Side-chain requirements of a minibinder for an Enterococcus B12-binding domain-containing protein

The starting design is a 63-residue minibinder whose three helices sit against a mostly helical face of a B12-binding domain-containing protein from Enterococcus sp.

Target sequence: MTIFLGGTCNESSWRDELMPMLEDAGFEYFNPVVDDWTPDFIAIENQIKSKQDTIELYVITSQMTGVYSIAEAVQSSNKRPRQTIFCVLEQGFDEGQLRSLRAVSDLISRNGARTHTKLNDIVLGLEAKK

Starting design: QEERLPRSEQGEALVDFLVDNVPERGAMERQARFWKAADAAAGGDPVVETAIRLLEEKVRSMQ

In silico complex, binder last:
């Protein structure tokens, strides 16, 4: 089982915070953020996501500028809901943004996927399903 | 799986998210183009395609 660390890629500390927590809990992960991104990396990401036991995690922070991760999360929740986790870290968003992000979280949850608003809850949820 | 939203409602939620989180019409147009290209490269998803169609209509109505 590998956890794909999708979501906000810009100036973002959530991966730096979450990766040690996953390691301490004994989970493997794939970090798609690389310094020298190339188009070939799309194929590598798709290969990781296509594995039968990959969990697709999408963490959204207020630093987001590329918003396609939202579409990816919804798509994943429709195709493989039990292997999809969506987490909106709410700090820094305004009320209108949070309303629509919570509506997206709700639709993802209705598809059967896991949703959270805190990084620690991702790890607790993964441990509970082990 | 209980109370899954219909495809059209999921698409509408994505559009509402974009309207609330993408600050201006030009940026929305760029997102629509990017989403269309990325969805095609990923093999196509009905919910995402619905959202793209609705977003394109929304952008046109903002002229």
């Amino acid at each position: 089982m590998t956890i794909f660390l999708g979501g906000t890629c810009n100036e973002s500390s959530w991966r730096d915070e979450l990766m040690p927590m996953l390691e301490d809990a004994g989970f493997e992960y794939f970090n798609p953020v690389v310094d020298d991104w190339t188009p070939d990396f799309i194929a590598i990401e798709n290969q990781i996501k296509s594995k039968q036991d990959t969990i697709e995690l999408y963490v959204i922070t207020s630093q987001m500028t590329g918003v396609y991760s939202i579409a990816e999360a919804v798509q994943s929740s429709n195709k493989r809901p039990r292997q999809t986790i969506f987490c909106v870290l709410e700090q820094g968003f305004d009320e209108g943004q949070l309303r629509s992000l919570r509506a997206v979280s709700d639709l993802i949850s209705r598809n059967g996927a896991r949703t959270h608003t805190k990084l620690n809850d991702i790890v607790l949820g993964l441990e509970a399903k082990k | 799986q209980e109370e899954r939203l219909p495809r059209s409602e999921q698409g509408e939620a994505l559009v509402d998210f974009l309207v609330d989180n993408v600050p201006e019409r030009g940026a929305m147009e760029r997102q629509a183009r990017f989403w269309k290209a990325a969805d095609a490269a990923a093999g196509g998803d009905p919910v995402v395609e619905t959202a793209i169609r609705l977003l394109e209509e929304k952008v046109r109505s903002m002229q």

The binder's first helix lays Leu14, Phe17 and Leu18 on a nonpolar patch that includes target Met64, Val67, Ile70 and Val74. Hydrogen bonds flank this patch, from binder Arg4 and Gln10 to target Asn78 and Asn111 at one end, and from binder Asp20 and Asn21 around target Gln97 and Ser100 at the other. The second helix covers target Val67 and Tyr68, and the third touches target Ala71. All structures and mutational effects described here are computational predictions, not measurements. Each mutant is built from the best design so far and compared with it.

Gln10Leu + Val47Ala makes predicted binding far weaker, and no reliable pose emerges. Leucine cannot form the hydrogen bonds that Gln10 makes to target Asn78 and Asn111, whereas Val47 only grazes the target. The lost amide is thus the likelier cause, although the pair does not isolate it.

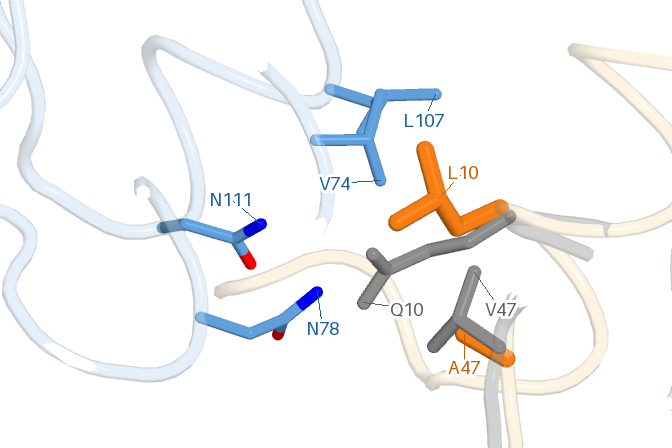
Gln10Leu + Val47Ala laid onto the earlier pose near target Val74, Asn78, Leu107 and Asn111, with old side chains gray, new ones orange and target residues blue. Only one of the repeated predictions is pictured each time, with dashes for its possible hydrogen bonds; only those that persist from model to model count as bonds in the text.

With Gln10Leu + Asp45Gln, predicted affinity is again far lower and the binder's placement is uncertain. Asp45 is a loop residue that originally rests on target Gln75. Two failures sharing Gln10Leu strengthen the suspicion that position 10 needs its polar group.

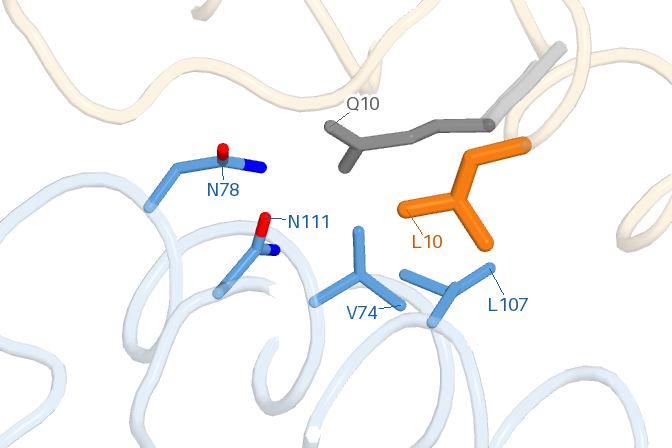
Gln10Leu laid onto the earlier pose beside target Val74, Asn78, Leu107 and Asn111.

Asn21Arg + Trp35Phe is computed to be highly unfavorable, leaving no trustworthy complex to inspect. In the starting design, Asn21 hydrogen-bonds to target Gln97 and Ser100, while the broad Trp35 ring spans target Val67, Tyr68 and Ala71. Disturbing either site could be responsible.

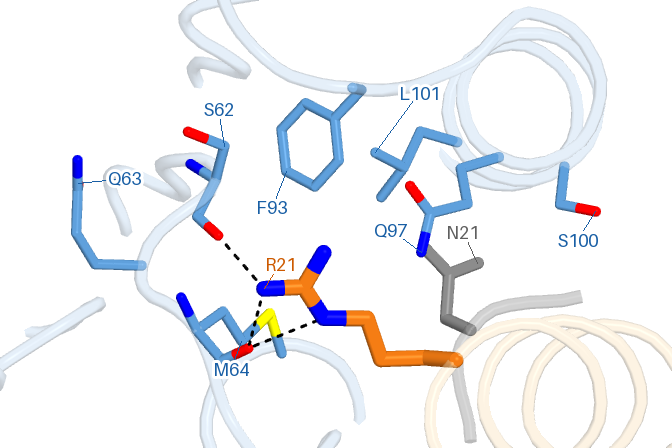
Asn21Arg among target Ser62, Met64, Gln97 and Ser100.

Phe34Leu leaves predicted binding about the same and is not kept. The second-helix phenylalanine lies against target Tyr68, but leucine finds no consistent partner, suggesting that this aromatic contact contributes little.

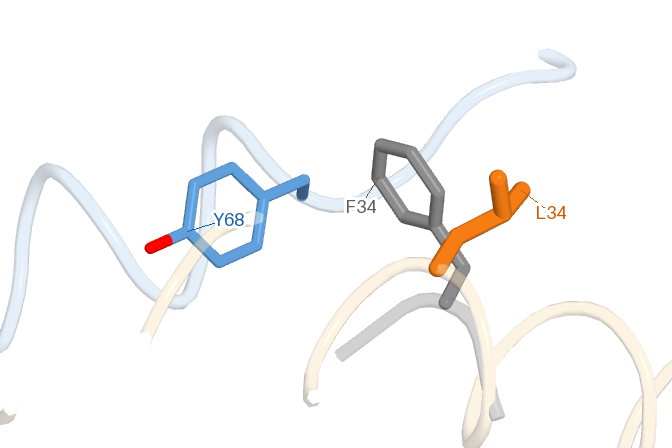
Phe34Leu beside target Tyr68.

For Ala13Leu + Ala38Phe, predicted binding is far weaker, with no well-defined pose. Ala13 lies just within reach of target Val104 and Leu107, while Ala38 already meets target Tyr68. Added bulk may crowd either site, perhaps especially the snugger position 38.

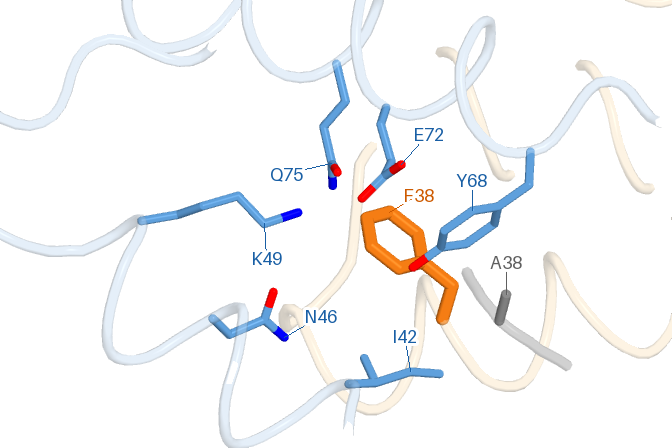
Ala38Phe near target Ile42, Tyr68, Glu72 and Gln75.

Glu3Tyr is computed to be neutral, so the glutamate stays. This loop residue hydrogen-bonds to target Arg110 through its backbone, which tyrosine does as well.

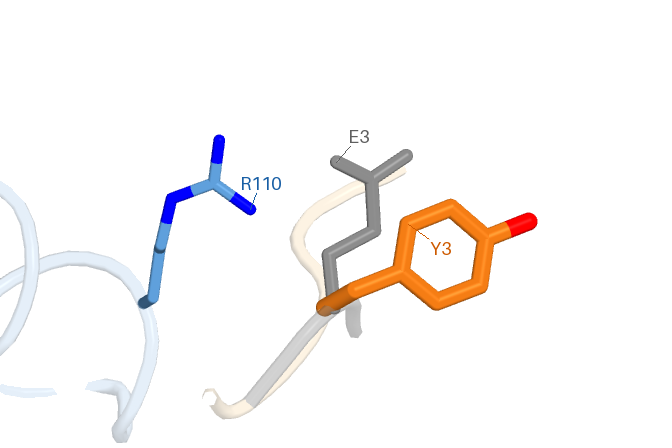
Glu3Tyr beside target Arg110.

Arg4Ile + Asp16Asn gives far lower predicted affinity. Isoleucine cannot reproduce the arginine's hydrogen bonds to target Asn78 and Asn111, while position 16 only skims target Ser100 in either form. New salt bridges, from binder Glu2 to target Arg82 and binder Glu9 to target Arg110, apparently do not compensate.

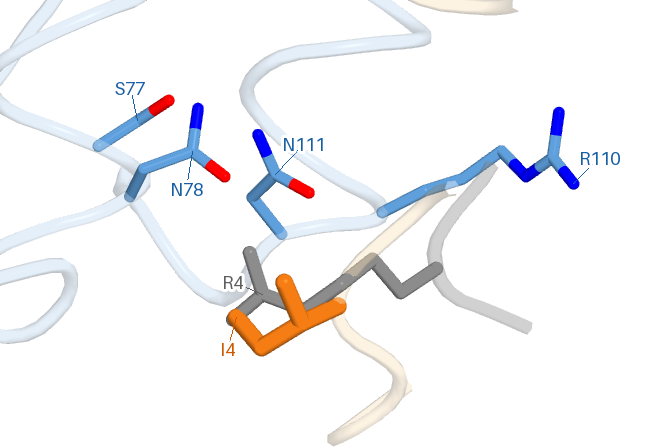
Arg4Ile near target Asn78, Arg110 and Asn111.

Glu2Asp + Ala38Leu also makes predicted binding far weaker. Position 2 loses a glancing contact with target Arg110, while Leu38 retains target Tyr68 and reaches target Trp37 and Ile42. Elsewhere, binder Arg4 loses its hydrogen bond to target Asn78, so the extra packing may come at the cost of shifting the binder.

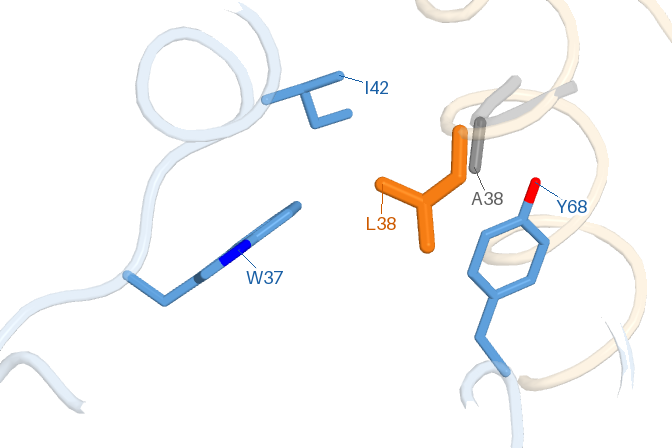
Ala38Leu among target Trp37, Ile42 and Tyr68.

After Glu3Asn + Leu14Ile, predicted affinity is essentially unchanged, and the starting design remains the best so far. The backbone bond from position 3 to target Arg110 survives. Ile14 keeps target Val74 but gives up target Ile70, a loss that seems tolerable.

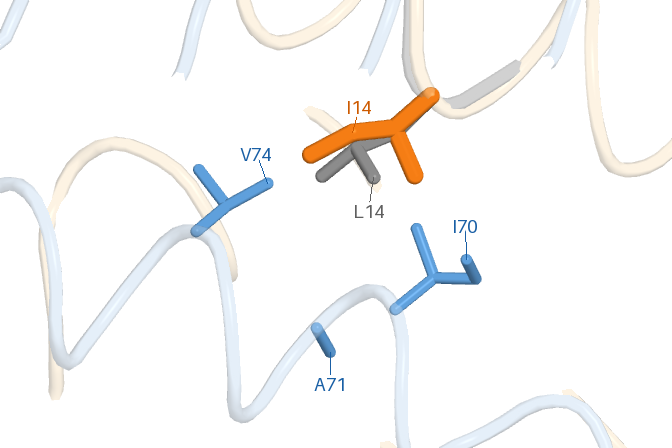
Leu14Ile near target Ile70, Ala71 and Val74.

Asp45Phe makes predicted binding stronger and is carried forward. Both side chains rest on target Gln75, but the ring plausibly offers more packing surface without the cost of partly burying a charge. Nearby, binder Val47 now settles against target Val74.

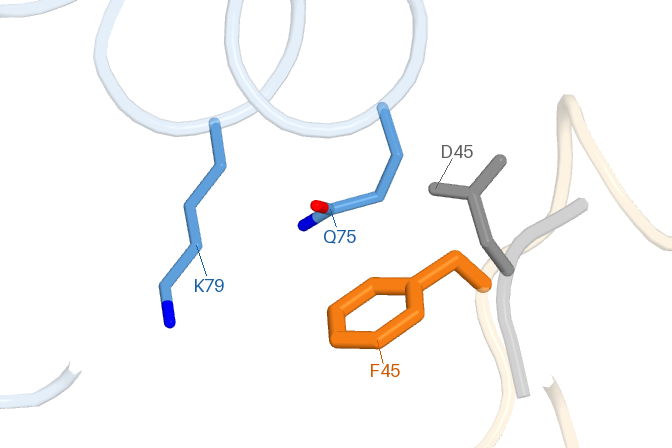
Asp45Phe beside target Gln75 and Lys79.

With Asp20His + Asn21Arg, predicted affinity is higher, and both mutations join the best design so far. His20 trades a hydrogen bond to target Ser100 for packing against target Gly96 and Gln97. Arg21 keeps the hydrogen bond to target Gln97 and reaches the backbone of target Ser62 and Met64, a loop whose carbonyls suit a long hydrogen-bond donor. Neither mutation can be credited alone, but the tolerance of arginine here points to Trp35Phe as the likelier problem in the earlier pairing.

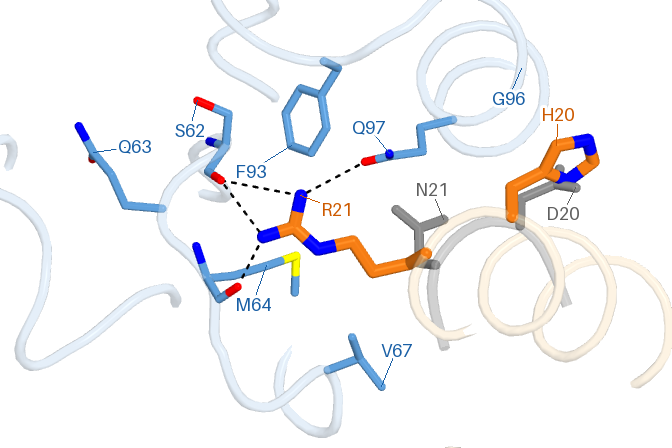
Asp20His + Asn21Arg among target Ser62, Met64, Gly96 and Gln97.

Leu5Asp + Val48Trp is computed to be strongly unfavorable, and the binder can no longer be placed with confidence. Aspartate puts a charge where Leu5 lay against target Leu107 and Arg110, and tryptophan adds considerable bulk where Val48 met target Gln75. Either could disrupt the fit.

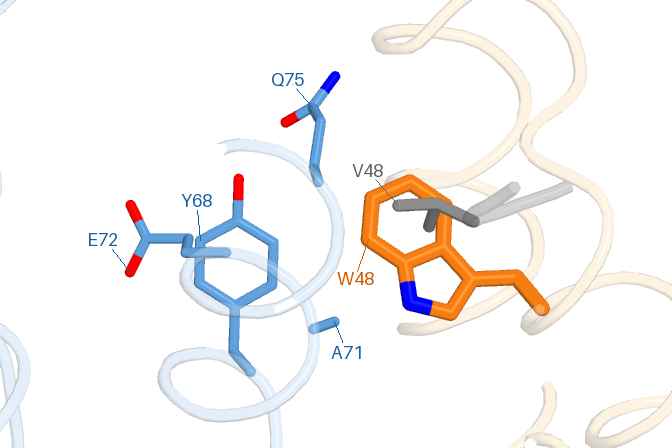
Val48Trp near target Tyr68, Ala71, Glu72 and Gln75.

Ala13Ile + Gln31Glu yields stronger predicted binding, and both are retained. Isoleucine packs against target Ala103, Val104 and Leu107, a nonpolar surface that alanine scarcely reached. Glu31 stays against target Val67 and adds a hydrogen bond to its backbone, for which a carboxylate is a good acceptor. Both may contribute, and the room at position 13 suggests that Ala38Phe was the more damaging half of Ala13Leu + Ala38Phe.

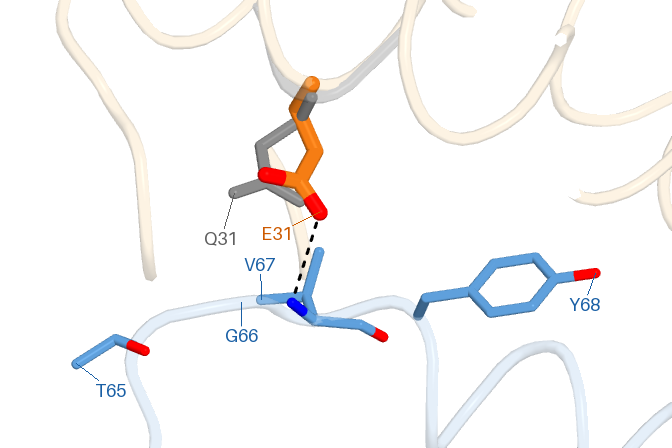
Gln31Glu beside target Gly66, Val67 and Tyr68.

Phe34Leu, repeated in this background, again leaves predicted affinity level and is not adopted. This time leucine does preserve the contact with target Tyr68. Similar outcomes with and without that contact imply a minor role for position 34.

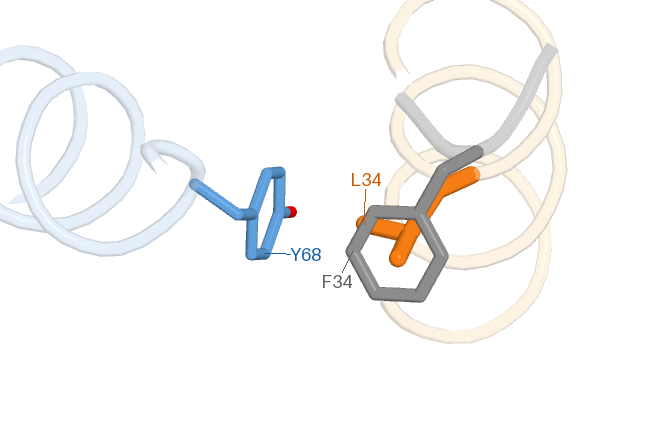
Phe34Leu next to target Tyr68.

For Ile13Val + Leu18Tyr, predicted binding is far weaker. Both positions keep their target partners, so their own contacts do not explain the drop. Binder Arg21, however, loses its packing with target Val67 and its hydrogen bond to target Gln97, possibly because the larger tyrosine, a helical turn away, displaces it.

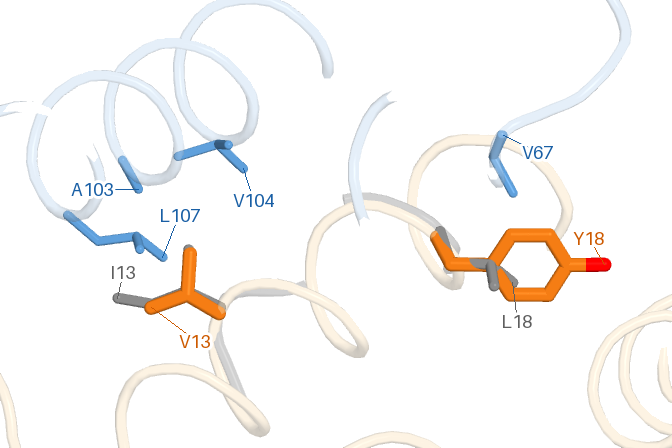
Ile13Val + Leu18Tyr with target Val67, Ala103, Val104 and Leu107.

Arg21Lys + Val48Gln lowers predicted affinity. Lysine still bonds to the backbone of target Ser62 and Met64 but misses target Gln97. Gln48 gains hydrogen bonds to target Tyr68, Ala71 and Gln75, while its neighbor Val47 comes away from target Val74 and Gln75. The new polar contacts seem not to repay these losses.

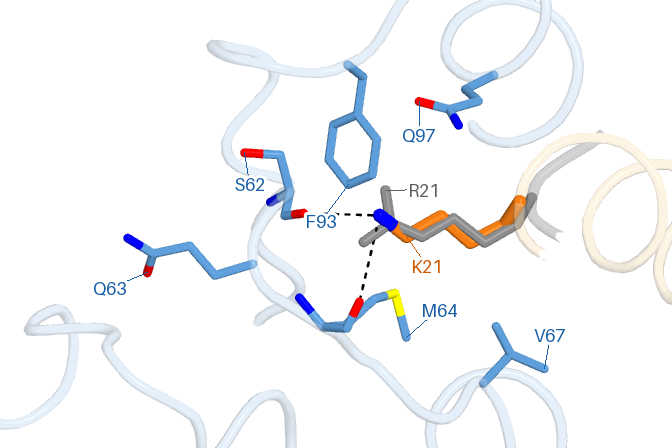
Arg21Lys among target Ser62, Met64, Val67 and Gln97.

Arg4Gly is computed to be unfavorable. Removing the side chain eliminates its hydrogen bonds to target Asn78 and Asn111, and binder Glu2 and Glu3 lose contacts with target Arg110. As a single mutation, it shows that Arg4 matters to the prediction, probably by anchoring the N-terminal loop.

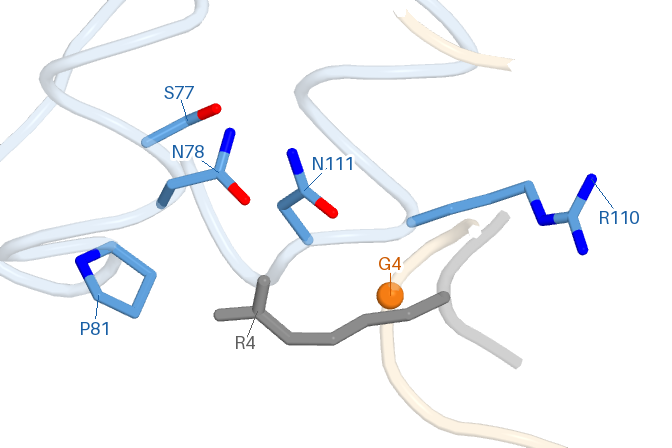
Arg4Gly near target Asn78, Arg110 and Asn111.

With Arg4Tyr + Phe17Pro, predicted binding is far weaker and no dependable pose is found. Besides replacing the arginine, this mutant removes a ring nestled among target Met64, Val67, Ile70, Ser100 and Leu101. Proline cannot fill that space and is likely to distort the first helix.

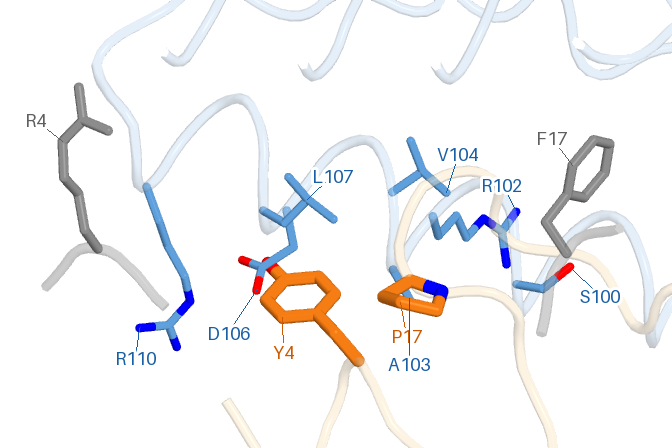
Arg4Tyr + Phe17Pro laid onto the earlier pose, with target Ser100, Val104, Leu107 and Arg110.

Glu3Lys + Arg4Glu gives much lower predicted affinity. Neither new residue holds a lasting contact, so the loop loses hydrogen bonds to target Asn78, Arg110 and Asn111. Glutamate cannot replace arginine as a donor, and lysine may be repelled by target Arg110.

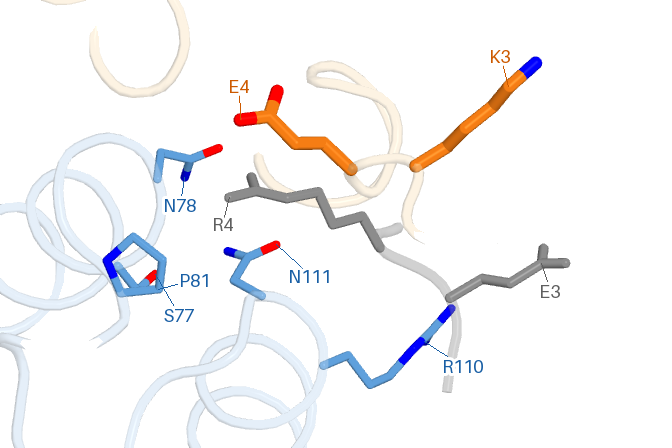
Glu3Lys + Arg4Glu near target Asn78, Arg110 and Asn111.

The best design overall carries Ala13Ile + Asp20His + Asn21Arg + Gln31Glu + Asp45Phe. Its predicted binding is far stronger than that of the starting design, and its interface is modelled with confidence.

Final design: QEERLPRSEQGEILVDFLVHRVPERGAMEREARFWKAADAAAGGFPVVETAIRLLEEKVRSMQ

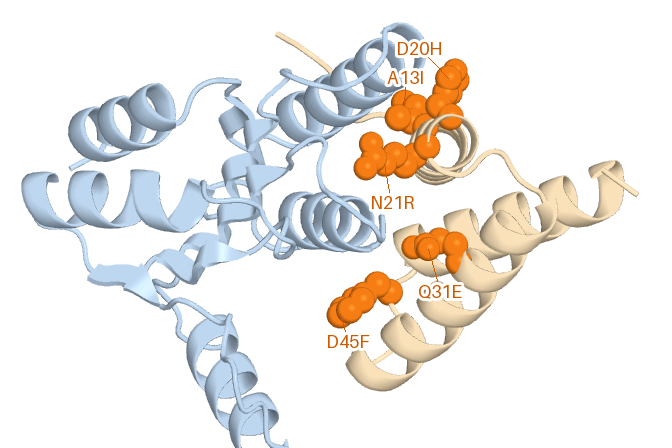
The final complex, with the target pale blue, the binder pale orange and the side chains that differ from the start as orange spheres.

Against this target, the predictions favor a nonpolar center bounded by specific hydrogen bonds. In the center, binder Ile13 covers target Ala103, Val104 and Leu107, while binder Leu14, Phe17, Leu18 and Trp35 supply aliphatic and aromatic surface around target Val67, Ile70 and Ala71. At one end, binder Arg4 and Gln10 provide polar groups for the site formed by target Asn78 and Asn111, with binder Leu5 packed alongside. At the other, the favored combination is binder His20, the long donor Arg21 and the acceptor Glu31, the latter two engaging the backbone of a target loop. Phenylalanine is preferred to aspartate at binder position 45, and positions 3, 14 and 34 tolerate some substitution.

The predictions argue most directly against replacing binder Arg4. With less certainty, because the mutations came in pairs, they also disfavor leucine at binder position 10, aspartate at 5, proline at 17, a smaller ring at 35 and larger side chains at 18, 38 or 48. New contacts tend not to raise predicted affinity when they come at the expense of the hydrogen bonds made by binder Arg4 or Arg21.